Biochemist: What surface of the target does this nanobody cover?

Structural biologist: A mostly helical face, where arginines and histidines lie among nonpolar side chains, plus part of a neighboring strand. The target is a RelE/StbE-family mRNA interferase toxin from a Rhizobium. The structures are computed, as is every verdict on whether an edit strengthens, weakens or maintains binding.

Biochemist: Here are the sequences, numbered sequentially along each chain rather than by an antibody scheme.

Target: MKVVWSTTARHDLVHIRAYIARFHPQAARKVGSHIVEAVDSISRHPELGTRTRLVDVRRLVVPGGPYVIYYRLAATSIEVLEVFDGRRAAPRTIGPEDEV

Starting nanobody: EVQLVESGGGLVEAGGSLRLSCVASGLTFDTAVLAWFRQVPGQEREFVSHIILEDGETYYADSVKGRFTISRDNAKNAMYLQMNELKPDDTAVYYCAAETVDFNGRNILGGYDFWGQGTQVTVSS

What do V101L and F103L do in the binder's CDR3?

Structural biologist: They bring a predicted gain and give us our working design. L101 keeps valine's contact with target R17 and also reaches L13. L103 stays against target W5 and R10 but gives up L13 and V14, while the backbone of binder F29 gains a hydrogen bond to R10. The leucines may share this patch more comfortably, though neither can be credited alone.

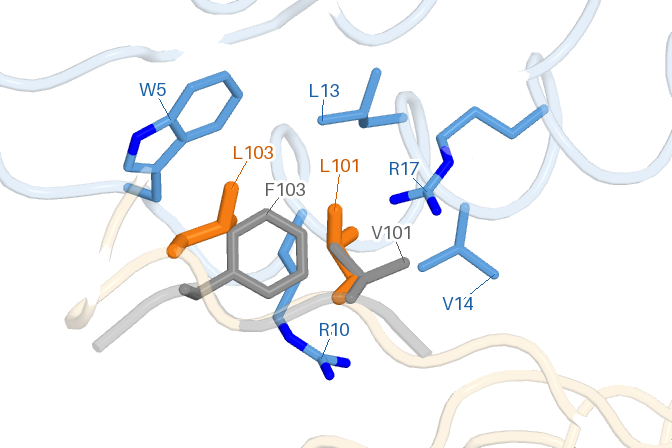
V101L and F103L beside target W5, R10, L13, V14 and R17, with old side chains gray, new ones orange and target residues blue. The close-ups each come from a single predicted structure, whose polar contacts are dashed; the text counts only contacts that most of the models share.

Biochemist: What about Y59I in CDR2 with G110F in CDR3?

Structural biologist: Predicted affinity holds steady, so neither is kept. F110 retains the backbone hydrogen bond to target R29 and adds packing against R17, R29, G32 and V36. I59 still touches target R22 but loses tyrosine's hydrogen bond to it, and binder H50 leaves that arginine. Gains and losses may cancel.

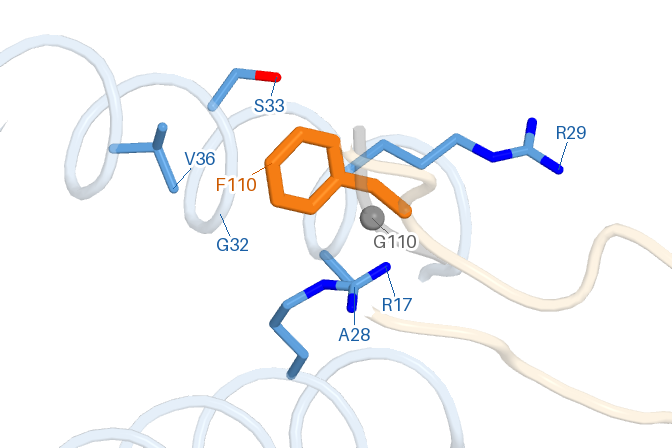
G110F with target R17, R29, G32 and V36.

Biochemist: And T100L, in CDR3?

Structural biologist: It is predicted to be harmless, and the working design stays as it is. Either residue hydrogen-bonds to target R17 through its backbone, which probably explains why the side chain matters little.

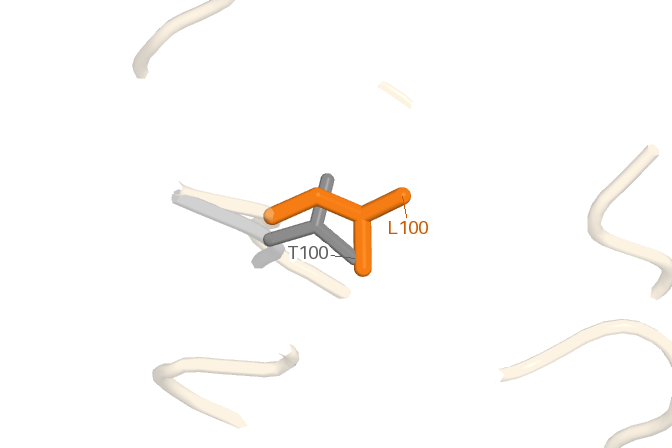
T100L, with no target residue near enough to be drawn.

Biochemist: How does F29H in CDR1 fare alongside L103E?

Structural biologist: The pair gives a large predicted loss and is dropped. Previously, the F29 backbone bonded to target R10, and L103 lay against W5 and R10. The variant has no reliable pose, so its contacts can't be read. A charge beside tryptophan could be costly, or replacing F29 could unsettle CDR1.

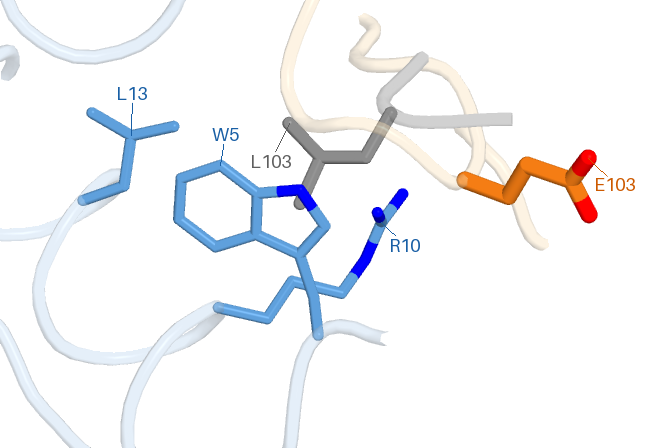
L103E near target W5, R10 and L13.

Biochemist: Suppose we combine D55E in CDR2 with G110A.

Structural biologist: The modelled interface is about as good as before, and we keep neither. D55 hydrogen-bonds to target H11 and H15, whereas the longer glutamate engages only H11. A110 loses the backbone bond to target R29 and merely grazes the surface. Binder F29 and E54 also lose contacts, so the contacts alone don't explain the tolerance.

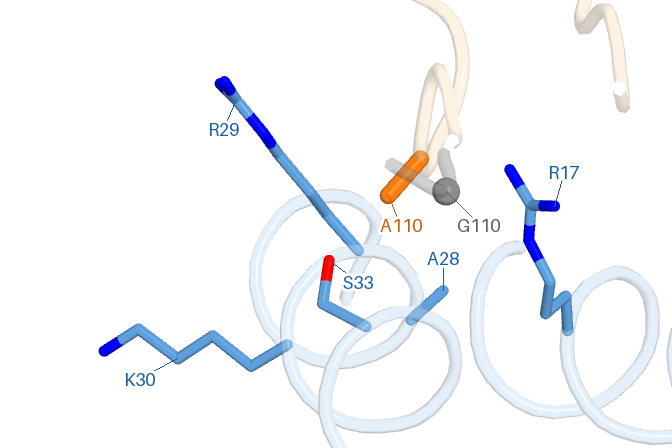
G110A near target R17, R29 and S33.

Biochemist: What happens with G111L in CDR3?

Structural biologist: Predicted affinity rises, and L111 joins the working design. Glycine hardly reaches the target, while leucine settles against its R17, A21, P25, A28 and R29. Arginine has a hydrocarbon stem beneath its charged tip, so these residues plausibly form a nonpolar hollow that leucine fills.

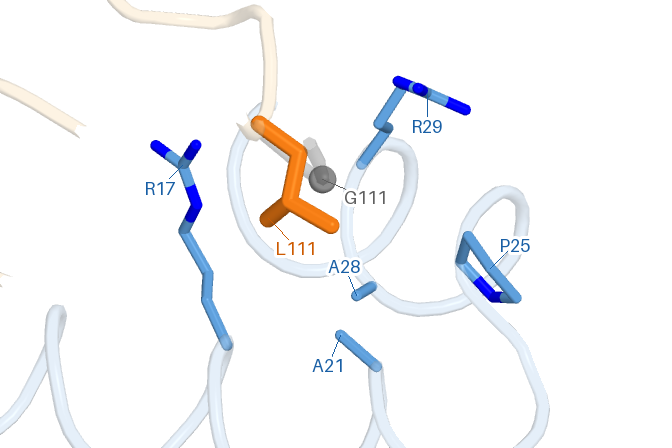
G111L among target R17, A21, P25, A28 and R29.

Biochemist: Take D30E in CDR1 together with I108Q in CDR3.

Structural biologist: No real change is predicted, and both are set aside. Position 30 keeps its backbone hydrogen bond to target R10. I108 had a backbone bond to target R17, while Q108 makes no lasting contact, so that bond appears dispensable here.

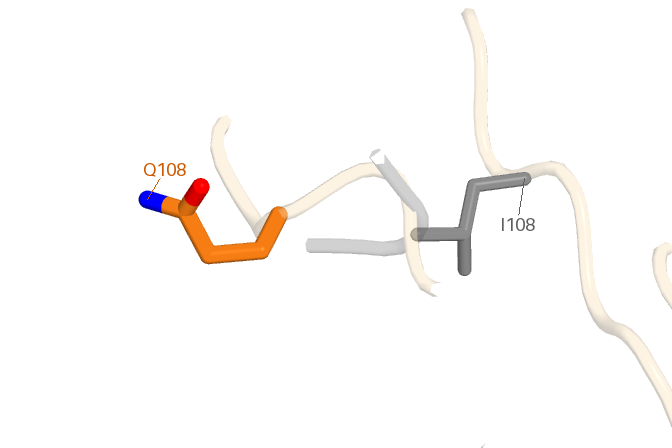
I108Q, with the old binder laid onto the new pose and no target residue near enough to be drawn.

Biochemist: What comes of H50E and D55L, both in CDR2?

Structural biologist: They are expected to reduce affinity, so we leave them out. E50 trades histidine's contact with target A18 for a salt bridge to R22. L55 rests against target H11 and H15 but cannot make aspartate's hydrogen bonds. Binder E54 picks up a bond to H11, while E57 slips off H15. Weaker polar pairing with the histidines may outweigh the new bridge, but either edit could be responsible.

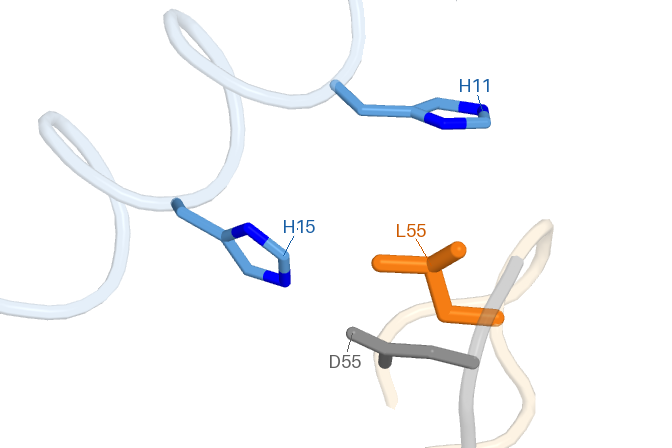
D55L beside target H11 and H15.

Biochemist: And L111Y?

Structural biologist: The modelled interface deteriorates, and leucine stays. Of the hollow formed by target R17, A21, P25, A28 and R29, tyrosine keeps only R29. Its long, rigid ring probably fits poorly where the branched leucine nestles.

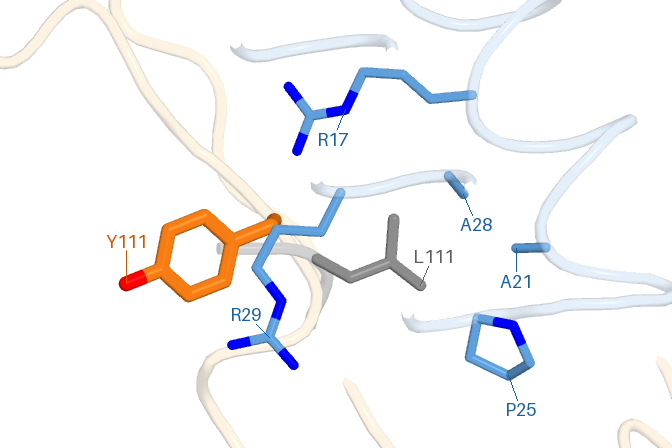
L111Y with target R17, A21, P25, A28 and R29.

Biochemist: What does Y59G do?

Structural biologist: It produces a large predicted gain and enters the working design. Tyrosine lay against target R22. Glycine has no steady contact, but the backbone of binder Y60 now hydrogen-bonds to that arginine. Removing the side chain may let R22 reach the main chain, which would also fit the lack of benefit from the variant with bulky I59.

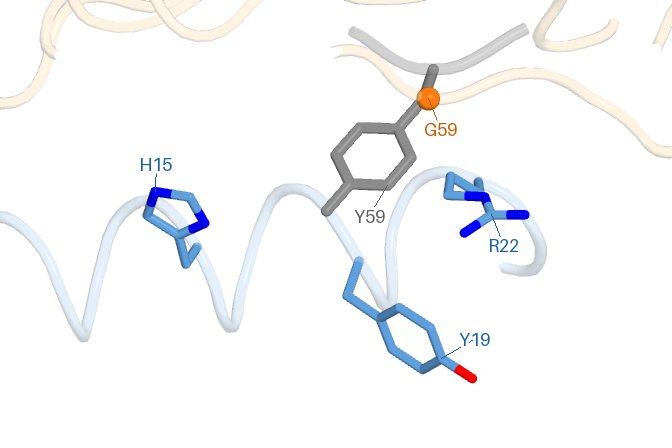
Y59G near target H15, Y19 and R22.

Biochemist: How about L101Y with L103F?

Structural biologist: That combination is predicted to be harmful, so both leucines remain. F103 touches the same target residues as leucine: W5, R10 and L13. Y101 keeps L13, adds V14 and hydrogen-bonds to R17, but the backbones of binder positions 101 and 30 lose their bonds to target R10. The larger rings may disturb the loops around that arginine.

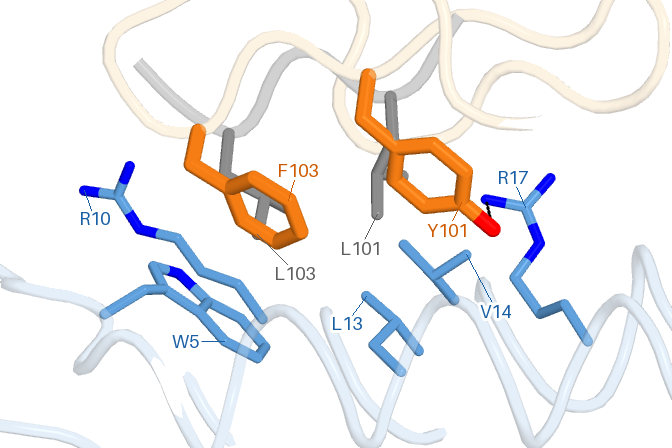
L101Y and L103F with target W5, R10, L13, V14 and R17.

Biochemist: Does A32D in CDR1 change anything?

Structural biologist: Predicted affinity is essentially level, and alanine stays. Aspartate preserves the contact with target V14 and adds a salt bridge to R10. Meanwhile, binder D30 loses its backbone bond to R10 and E57 leaves target H15, so this looks like an even exchange.

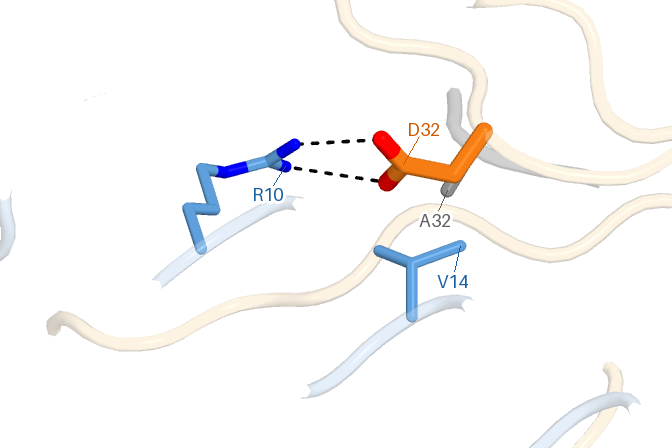
A32D beside target R10 and V14.

Biochemist: What if L101Y is paired with N107L in CDR3?

Structural biologist: Predicted affinity falls sharply, and the pair is discarded. N107 only brushed target V36, whereas L107 sits on L13, V14 and R17. Y101 touches just V14, giving up L13, and the backbone bonds from binder positions 101 and 30 to target R10 vanish again. The two new side chains may compete for one patch.

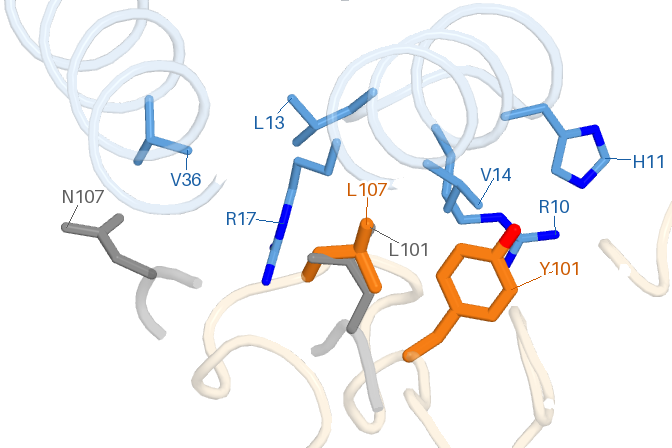
L101Y and N107L near target R10, L13, V14, R17 and V36.

Biochemist: And V33I in CDR1 with E99F in CDR3?

Structural biologist: Together they are expected to enhance affinity, and both go into the working design. Valine scarcely met target V14, but isoleucine covers V14, R17 and A18. F99 exchanges a salt bridge to target R17 for packing against R17, A21 and P25.

The pose shifts too. Binder F37 reaches target P25, E54 forms a salt bridge with R10, and the T100 backbone bonds to R17. The backbone bonds from binder D30 and L101 to R10 are lost, so they are not essential in this pose. Broader nonpolar burial is a likely benefit, though the credit can't be divided.

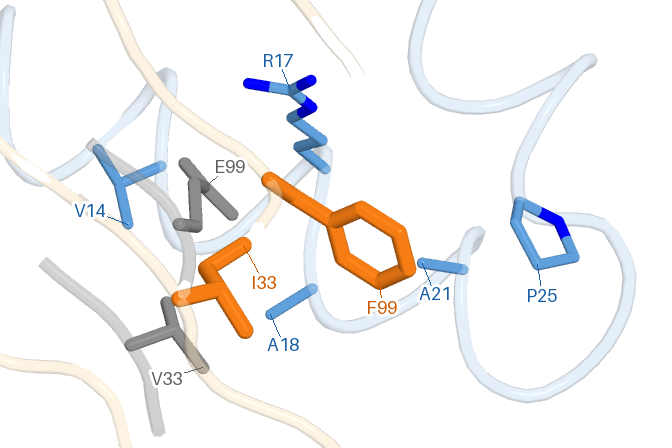
V33I and E99F against target V14, R17, A18, A21 and P25.

Biochemist: What is the result of L109Y and Y112H in CDR3?

Structural biologist: They are predicted to be harmless but are not adopted. Either residue at 109 only skims target V36, and H112 keeps the backbone bond to target R17, so neither side chain seems central. Binder N107 and I108 lose contacts with target W5 and V36, respectively, at no evident cost.

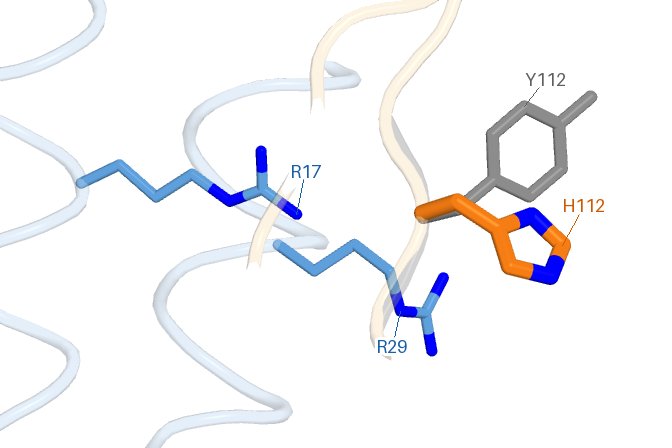
Y112H near target R17 and R29.

Biochemist: And R106N with L111D, also in CDR3?

Structural biologist: The modelled interface deteriorates badly, so both are rejected. R106 lay against target V4 and hydrogen-bonded to the W5 backbone, while N106 only touches V3. L111, which in this pose contacts target R17, R29 and G32, gives way to an aspartate that forms a salt bridge with R17 and touches R29. Binder N107 loses its hold on the strand, and Y112 its bond to R17. The bridge apparently cannot repay the lost packing and hydrogen bonds.

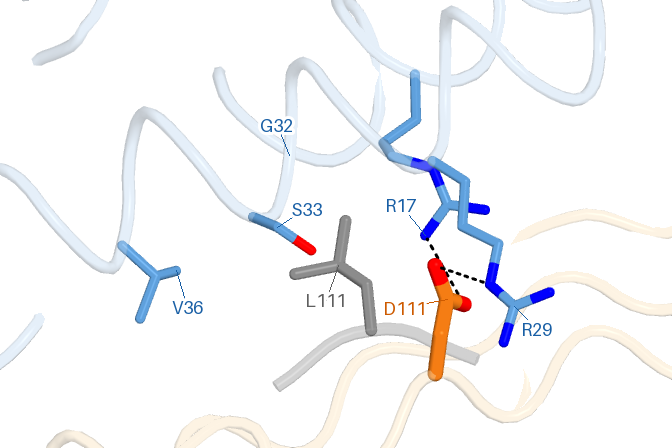
L111D with target R17, R29 and G32.

Biochemist: Which design comes out best overall?

Structural biologist: The one carrying V33I, Y59G, E99F, V101L, F103L and G111L. It shows a large predicted gain over the start, with a confidently modelled interface.

Final nanobody: EVQLVESGGGLVEAGGSLRLSCVASGLTFDTAILAWFRQVPGQEREFVSHIILEDGETGYADSVKGRFTISRDNAKNAMYLQMNELKPDDTAVYYCAAFTLDLNGRNILGLYDFWGQGTQVTVSS

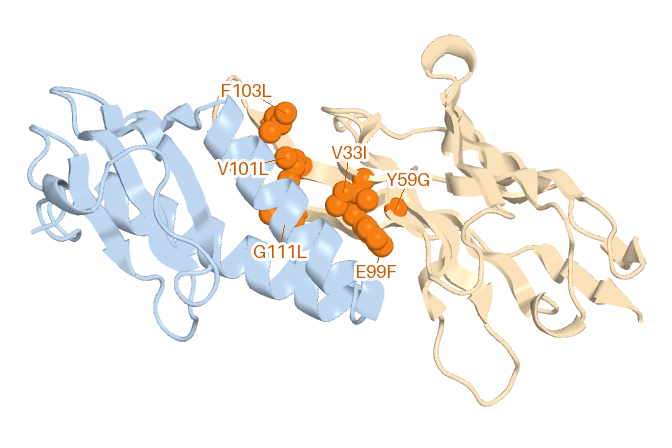
The whole final complex, with the target pale blue, the binder pale orange and side chains that differ from the start as orange spheres.

Biochemist: So what does this target want from a binder?

Structural biologist: The predictions favor nonpolar cover for the helical face around target R17, supplied by binder I33, F99, L101 and L111, with I108 against target W5, L13 and V36. The clearest single-position preferences are leucine at binder 111 and glycine at 59, which seems to leave room for target R22.

Polar contacts surround that core. Binder E54 pairs with target R10, D55 with H15, and D113 with R17 and R29. The backbones of binder T100 and Y112 also hold R17, while R106 and N107 engage the target's strand.

The predictions argue against tyrosine at binder 111 and, less firmly because those edits came in pairs, against tyrosine at 101, acids at 103 or 111, and leucine at 55. Despite the target's many arginines, no variant that adds a salt bridge through a new acidic side chain improves predicted affinity. Well-fitted packing against their stems looks more rewarding.